Mutating a nanobody against a DUF7673 domain-containing protein

The nanobody covered a mostly helical surface of its target, a DUF7673 domain-containing protein. Much of that surface came from a helix near the start of the chain, where an exposed phenylalanine sat among charged and polar side chains, with residues from later in the sequence on either flank. Structures and outcomes alike are in silico predictions, reflecting a model's assessment of the interface rather than any measurement.

Target sequence, which may be one domain of the protein: MEDRVRFALEKLLNVAHGDSGQSRRVANFILAWWNAEVHGGFDLTDLANLDRDVCEDMVTVFAWLAREEDVVYPDAYKPEIIQIIRRWRPHIEID

Starting nanobody sequence: QVQLQESGGGLVQAGGSLRLSCTTSGFTSSLGFNSWFRQAPGEEREFVGAISSLGGSTDYADSVEGRFTISRDNAKNTFYLQMNSLKTEDTAVYYCARADLGSVVGYGPRDWDVWGQGTQVTVSS

Predicted starting complex, target first:
């Protein structure tokens, strides 16, 4: 993962740790990538309820992911994703 | 309250190098972003670069890419801007800034929550 994509992803992770409606929608995007079967998908109409910069970061990550030949997960950010799950999916058992 | 203080500014000849420091005091999370901006006389503050607190990933303005490097020392609560191959166009007041947990991080001054007071960098020919 190149630095530009890593920077976009780390910005999205930062937003998802907030407590706003935007934070929740960004968390949905991250968790759909992490494990959509357990955590649900991302509603594309939510793009209308996100700041432009957030949407551009999602596009950057999504475009990179779409070019990968193999299935990849953001495993390097597992501790941060666990905190996102605790906040936005409090009834899901972790690990 | 989070406070930021720049240091290390000064006069340097074109082609030279200078290292700026930004020291953070007060509570900060392990997440968030720190950035450098600069402002020449009569200009608006312009983005120079940023570093993520999380993974240390960086992004830079095109005008400084390859010449400037942002790094951090977590033990000292300090971030650095290493400026190499300086040009007279780099003359400005340099500011550090922080965007905290939950913030949308962008390239404009309005996207950043906390600012330092600035340090002058003057590049002479």
């Amino acid at each position: 993962m190149e630095d530009r994509v890593r920077f976009a992803l780390e910005k999205l992770l930062n937003v998802a740790h907030g407590d706003s409606g935007q934070s929740r929608r960004v968390a949905n995007f991250i968790l759909a990538w992490w494990n959509a079967e357990v955590h649900g998908g991302f509603d594309l109409t939510d793009l209308a309820n996100l700041d432009r910069d957030v949407c551009e970061d999602m596009v950057t990550v999504f475009a990179w992911l779409a070019r990968e030949e193999d299935v990849v997960y953001p495993d390097a950010y597992k501790p941060e994703i666990i905190q996102i799950i605790r906040r936005w999916r409090p009834h899901i058992e972790i690990d | 309250q989070v406070q930021l203080q720049e240091s290390g500014g000064g006069l340097v000849q074109a082609g030279g190098s200078l290292r700026l420091s930004c020291t953070t005091s007060g509570f900060t999370s392990s997440l968030g972003f720190n950035s450098w901006f600069r402002q020449a006389p009569g200009e608006e503050r312009e983005f120079v670069g940023a570093i993520s607190s999380l993974g240390g990933s960086t992004d830079y303005a095109d005008s400084v890419e390859g010449r400037f490097t942002i790094s951090r020392d977590n033990a000292k609560n300090t971030f650095y801007l290493q400026m190499n191959s300086l040009k007279t166009e780099d003359t400005a007041v340099y500011y550090c800034a922080r965007a905290d947990l939950g913030s949308v991080v962008g390239y404009g001054p309005r996207d950043w929550d906390v600012w330092g007071q600035g340090t002058q960098v003057t590049v002479s020919s």

Residues are numbered sequentially along each chain, without an antibody numbering scheme. All three binding loops touched the target at the outset. CDR1 lay along the helix from target Phe7 to His17, CDR2 gathered around target Phe7 and Glu10 and reached Tyr77 and Glu80, and the CDR3 backbone hydrogen-bonded to target Asn14. At each step, a script introduced mutations into the incumbent, meaning the best design so far.

Step 1 combined S52G, L54V and D59F in CDR2, and scored far below the starting design. Binder Ser52 had hydrogen-bonded to target Glu10, Leu54 had rested against target Tyr77 and Glu80, and Asp59 had met target Phe7. The variant could not be placed reliably, so its contacts were unknown. Glycine lacks the serine hydroxyl and valine has less reach than leucine, and either loss may have mattered.

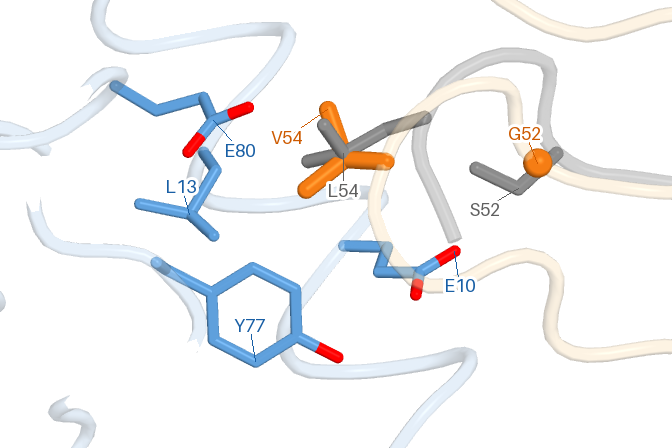
L54V and S52G beside target Glu10, Leu13, Tyr77 and Glu80, with old side chains in gray, new ones in orange and target residues in blue. Only one of the repeated predictions is pictured each time, with dashes for its possible hydrogen bonds; the text follows the consensus of the predictions, so the two can differ.

Step 2 tried L54I and G55D in CDR2 with D100I in CDR3, and the predicted effect was negative. The backbone of binder Gly55 had hydrogen-bonded to target Arg6 and Glu10, and that of Asp100 to target Asn14. No dependable structure emerged. An aspartate near the target's Glu10 could have brought charge repulsion, although its effect could not be separated from those of the isoleucines.

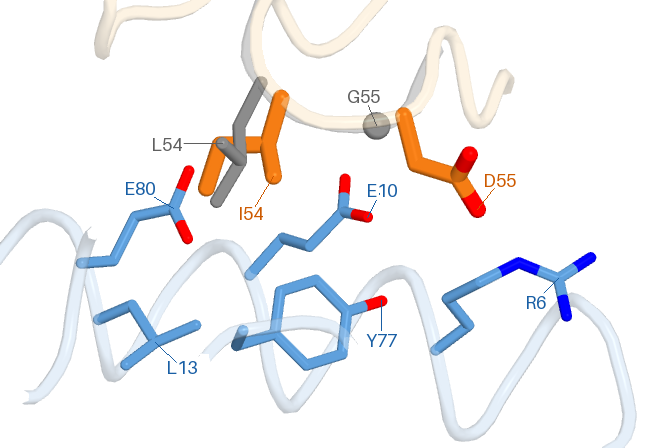
L54I and G55D near target Arg6, Glu10, Leu13, Tyr77 and Glu80.

Step 3 made F33L alone, which was predicted to be strongly deleterious. This CDR1 phenylalanine had lain across target Phe7, Glu10, Lys11 and Asn14, in the middle of the site. With leucine there, the nanobody's position became uncertain. The smaller side chain perhaps filled the space less well, at least with the other loops as they then stood.

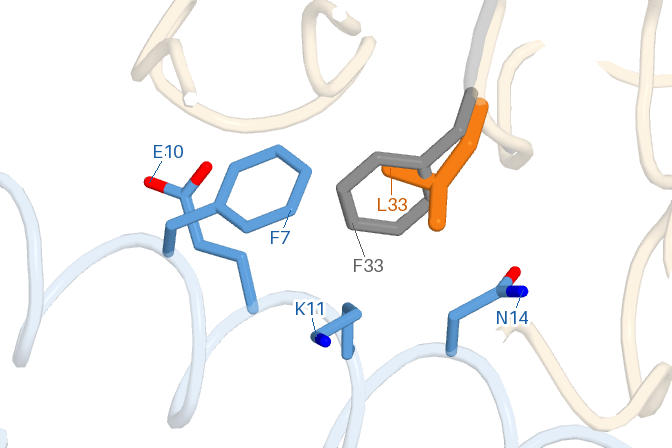
F33L among target Phe7, Glu10, Lys11 and Asn14.

Step 4 joined F33L to L101A and R110E in CDR3, and it outperformed the starting design in silico, becoming the incumbent. Binder Leu33 kept the contacts with target Phe7, Lys11 and Asn14 but gave up Glu10. Whereas Leu101 had leaned on target His17, Ala101 only grazed Asn14, and position 110 had no consistent partner before or after. Elsewhere, binder Leu54 gained target Leu13, and binder Val104 gained target Val15 and Asp51. Trimming the side chains may have let the loops settle differently. The contrast with step 3 showed that the effect of F33L depended on its companions, without revealing which one mattered.

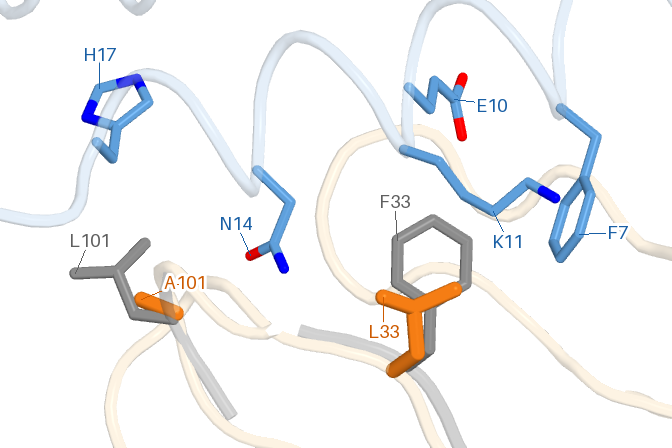
F33L and L101A with target Phe7, Glu10, Lys11, Asn14 and His17.

Step 5 introduced G106A in CDR3 and scored below the new incumbent. The added methyl group turned a faint contact with target Asp53 into a firmer one. However, binder Leu33 lost its contact with target Asn14, the Ser103 backbone lost its hydrogen bond to the same residue, and Val104 left target Val15. Glycine may have allowed a loop shape that supported these interactions.

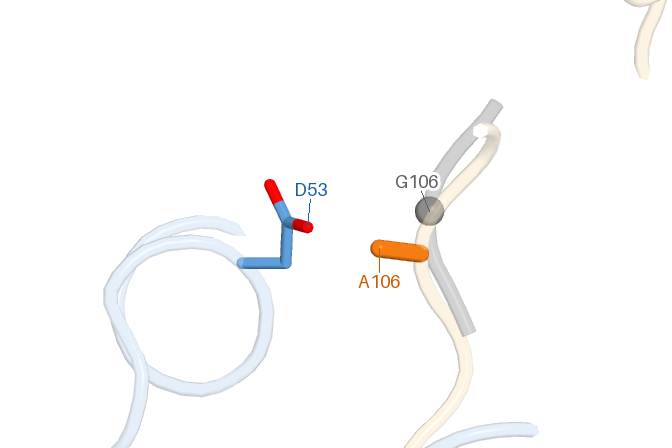
G106A next to target Asp53.

Step 6 placed A50W, L54I and T58F in CDR2, and the variant underperformed in silico. Binder Trp50 met target Phe7 as alanine had, and Phe58 reached target Asp3 where threonine had brushed Phe7. Ile54, though, only skimmed target Arg6, Glu10 and Tyr77, whereas leucine had nestled among Glu10, Leu13, Tyr77 and Glu80. The nanobody shifted, with its Ser53 gaining hydrogen bonds to target Glu10 while its Gly32 and Leu33 lost target Asn14 and Phe7, respectively. The added bulk may have displaced a better-fitting arrangement.

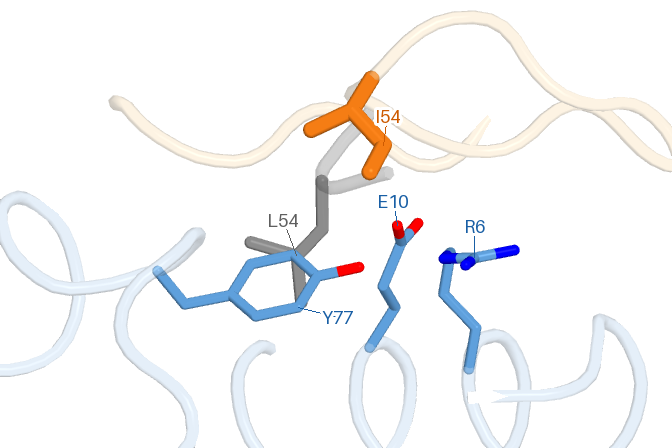
L54I near target Arg6, Glu10 and Tyr77, with the old binder laid onto the new pose.

For step 7, with A50L, L54I and G55A, the predicted effect was strongly negative. No trustworthy placement was found. In the incumbent, binder Ala50 sat against target Phe7 and the Gly55 backbone bonded to target Arg6 and Glu10, so larger residues may have crowded the helix. Isoleucine also branches closer to the backbone than leucine and may have fitted poorly beside target Tyr77.

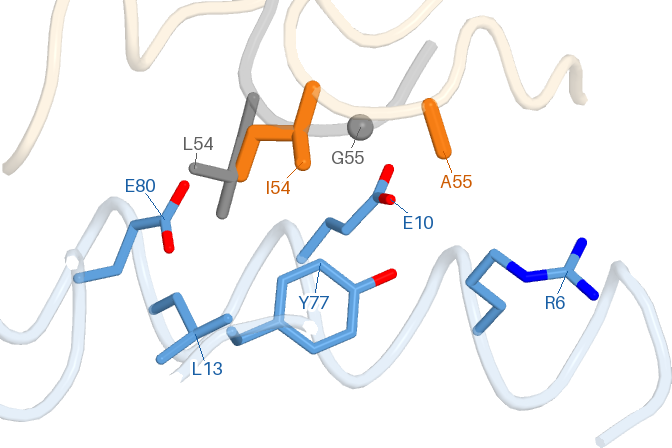
L54I and G55A beside target Arg6, Glu10, Leu13, Tyr77 and Glu80.

Step 8 brought together S52D, A101G and V105M, and scored far below the incumbent. Binder Ser52 had hydrogen-bonded to target Glu10, Ala101 had lightly touched target Asn14, and Val105 had lain against target Lys11. The new contacts could not be established. Replacing a hydroxyl with a carboxylate beside a glutamate offered a plausible explanation, though the CDR3 mutations may have contributed.

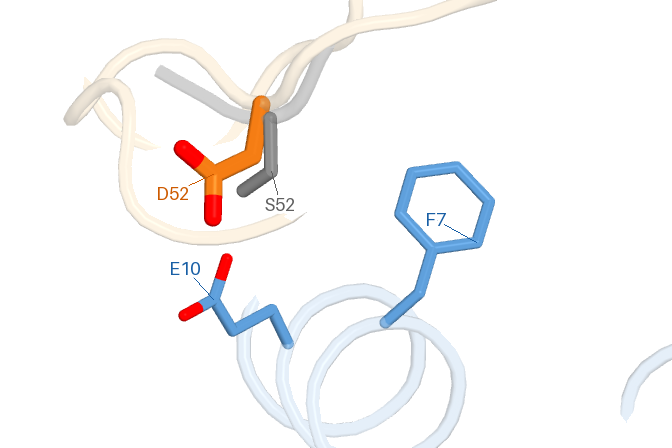
S52D near target Phe7 and Glu10, with the variant laid onto the earlier design's pose.

In step 9, G55T, D59T and G102A were together predicted to be highly deleterious. Both binder glycines had made backbone hydrogen bonds, Gly55 to target Arg6 and Glu10 and Gly102 to the backbone of target Asn14, while Asp59 had bordered target Phe7. The modelled complex was too uncertain to interpret. Close backbone approaches often leave little room for a side chain, which may have been the difficulty here.

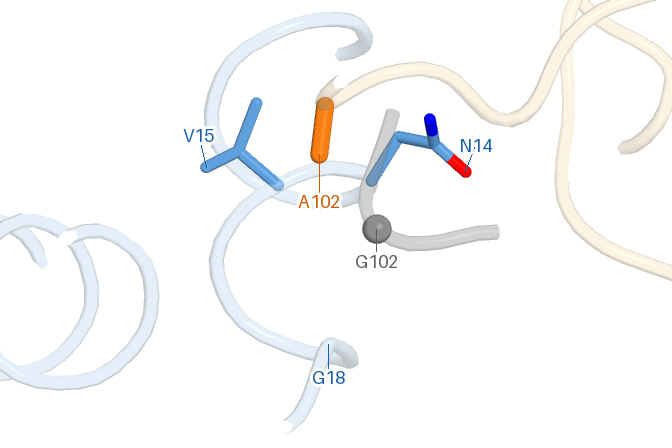
G102A by target Asn14, Val15 and Gly18, with the variant laid onto the earlier design's pose.

Step 10 tested L31I in CDR1, which was predicted to be roughly neutral and was not kept. Isoleucine preserved the leucine's contact with target His17 and also reached Asn14. These equally sized hydrophobic residues seemed interchangeable here, and the extra contact brought no clear advantage.

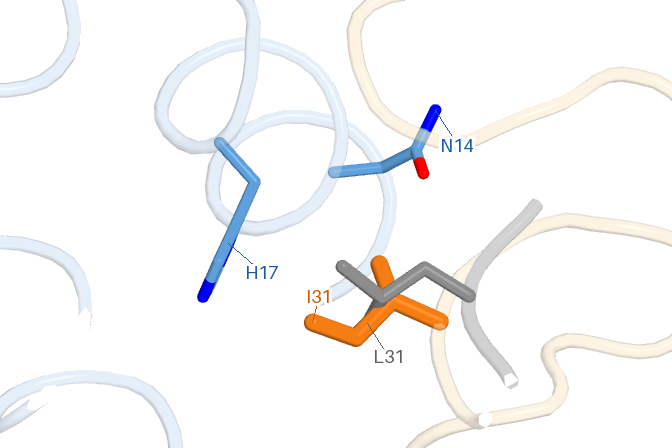
L31I alongside target Asn14 and His17.

Step 11 changed CDR2 through A50I, L54N and G55D, and underperformed by a wide margin in silico. The variant had no well-defined position on the target. Asparagine would have offered less hydrophobic surface to target Leu13 and Tyr77, aspartate would have put negative charge near target Glu10, and isoleucine might have crowded target Phe7. Any of these could have contributed.

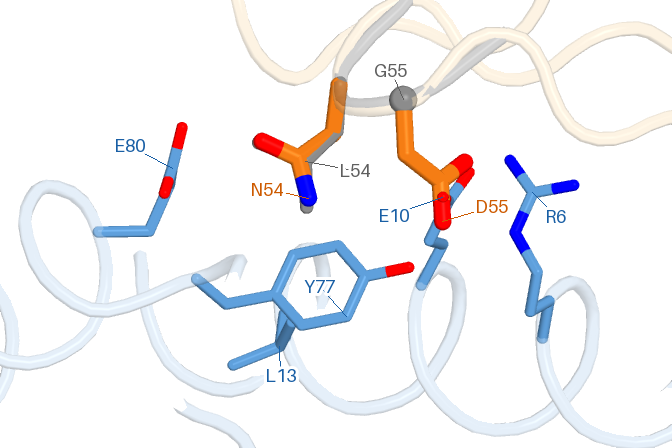
L54N and G55D near target Arg6, Glu10, Leu13, Tyr77 and Glu80, with the variant laid onto the earlier design's pose.

Step 12 made the single CDR2 mutation S57N, with a large negative predicted effect. Binder Ser57 had fitted against target Arg6 and Phe7 while hydrogen-bonding to Glu10. Asparagine can also form hydrogen bonds, yet it gave no reliable complex. Its longer amide side chain probably did not suit the space and geometry available to a small hydroxyl.

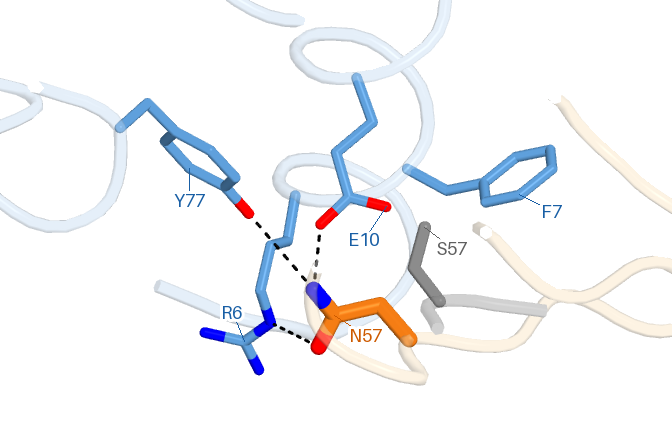
S57N among target Arg6, Phe7, Glu10 and Tyr77.

Step 13 combined L31V, S57N and S103R, and scored far below the incumbent. Binder Leu31 had contacted target His17, and the Ser103 backbone had bonded to target Asn14, but the variant's contacts could not be resolved. Given step 12, disturbing the Ser57 bond to target Glu10 may have been enough, and the accompanying mutations did not rescue it.

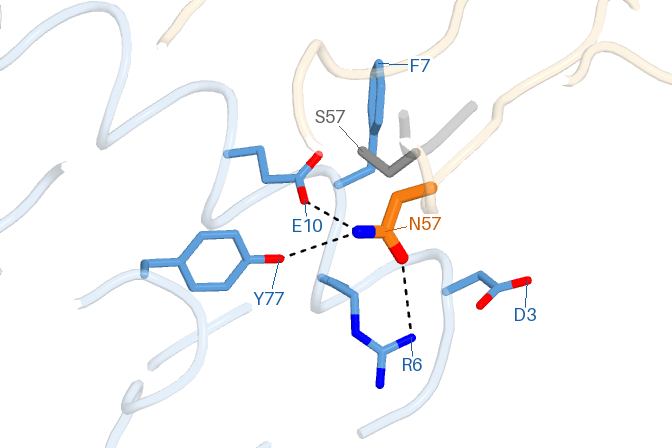
S57N with target Asp3, Arg6, Phe7, Glu10 and Tyr77.

Step 14, D100L in CDR3, was predicted to be strongly deleterious. In the incumbent, binder Asp100 made only glancing contact with target Asn14, whereas Leu100 formed a backbone hydrogen bond to it. Meanwhile, binder Val104 lost contact with target Asp51. These modest changes did not explain so large a drop.

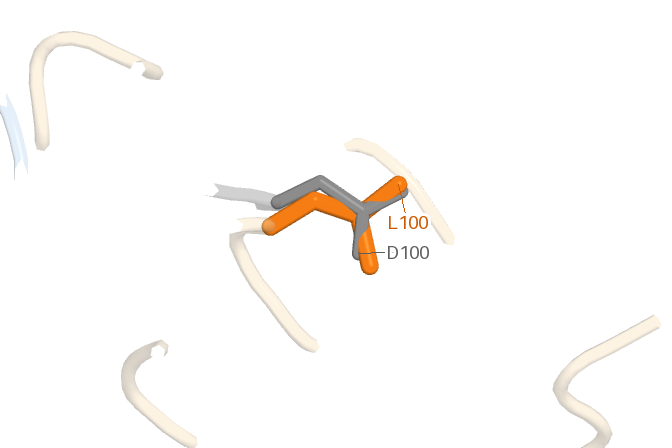
D100L, with no target residue close enough to be drawn.

Step 15 introduced G32L, L54T and S57W, and greatly underperformed the incumbent in silico. The backbone of binder Gly32 had bonded to target Asn14, and Ser57 to target Glu10. No credible arrangement was obtained with large side chains at these positions, possibly because they obstructed the approach to the helix. Threonine at 54 would also have had less reach toward target Leu13 and Tyr77.

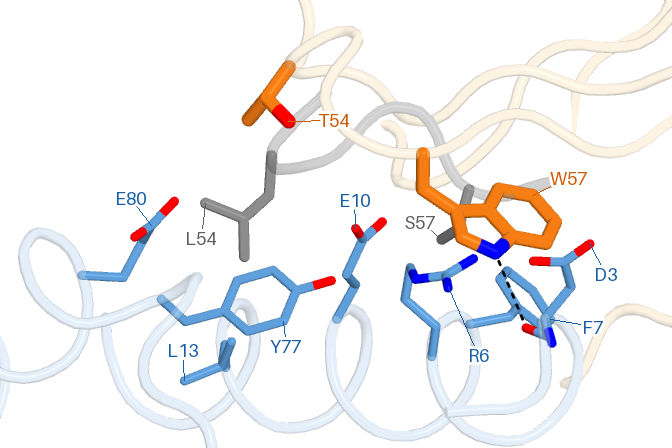
S57W and L54T near target Asp3, Arg6, Phe7, Glu10, Leu13, Tyr77 and Glu80.

Step 16 combined L31I, D100L and S103T; the predicted effect was positive, and all three were carried forward. Binder Ile31 touched target Asn14 as well as His17, Leu100 gained a backbone hydrogen bond to Asn14, and Thr103 retained the one serine had made. Binder Leu33 lost target Lys11, and Val104 lost target Asp51. On the same incumbent, L31I alone had been neutral and D100L alone strongly deleterious. The branched threonine might have steadied CDR3 in a shape that accommodated Leu100, but S103T was never tested alone, and the contacts did not account for the reversal.

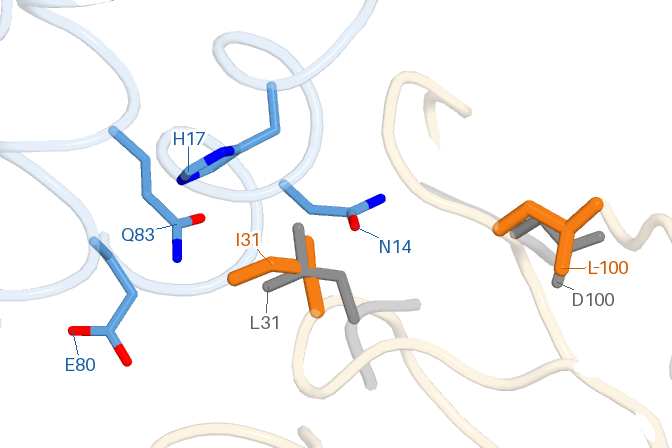
L31I and D100L with target Asn14, His17, Glu80 and Gln83.

Step 17 made Y107R in CDR3, which scored above the incumbent and was kept. Neither tyrosine nor arginine made lasting contact with the target. Elsewhere, binder Ile31 gained target Leu13 and Leu33 regained target Lys11. Binder Leu54 exchanged its packing against target Glu10 and Leu13 for a backbone hydrogen bond to Glu10, and Gly32 lost its bond to target Asn14. The benefit was therefore probably indirect, perhaps through loop shape or a longer-range attraction to the acidic target.

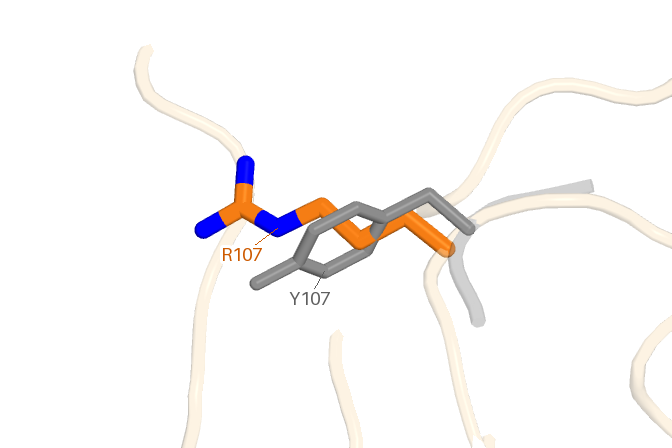
Y107R, with no target residue near enough to be shown.

The design from step 17 was the best overall. It carried L31I, F33L, D100L, L101A, S103T, Y107R and R110E, scored far above the starting nanobody, and had a confidently predicted interface.

Final nanobody sequence: QVQLQESGGGLVQAGGSLRLSCTTSGFTSSIGLNSWFRQAPGEEREFVGAISSLGGSTDYADSVEGRFTISRDNAKNTFYLQMNSLKTEDTAVYYCARALAGTVVGRGPEDWDVWGQGTQVTVSS

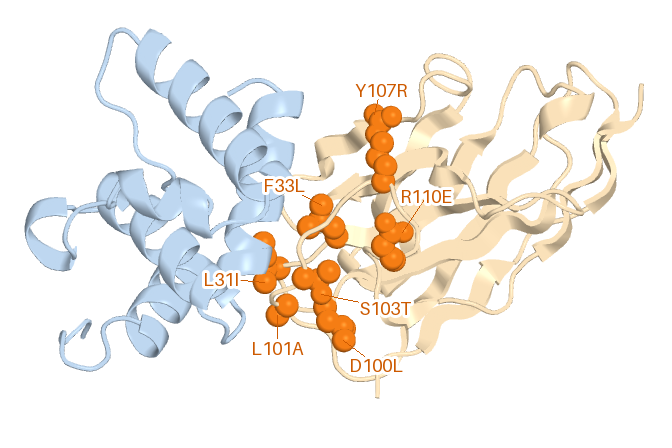
The whole final complex, with the target in pale blue, the binder in pale orange and side chains that differ from the start as orange spheres.

Taken together, the predictions favored a binder that approached the target helix closely, with small residues and backbone hydrogen bonds around target Glu10 and Asn14. In CDR2, that meant keeping Ser52 and Gly55 beside target Glu10, Ala50 and Asp59 against target Phe7, and Leu54 against target Tyr77 and Glu80. Most of those preferences rested on combined mutations. The clearest evidence was for a small serine at binder position 57, which finally lay against target Arg6 and Phe7 and hydrogen-bonded to Asp3.

In the other loops, the predictions favored aliphatic side chains: binder Ile31 against target Leu13, His17 and Glu80, Leu33 across target Phe7, Lys11 and Asn14, Ala101 by target His17, and Val104 and Val105 against target Val54 and Lys11, respectively. The backbones of binder Leu100, Gly102 and Thr103 held target Asn14, while glycine was preferred to alanine at 106 and arginine to tyrosine at 107. The predictions disfavored variants that added bulk to CDR2, put acidic residues near target Glu10 or replaced the interface glycines. They also disfavored F33L and D100L in isolation, and supported those leucines only in combination with other mutations.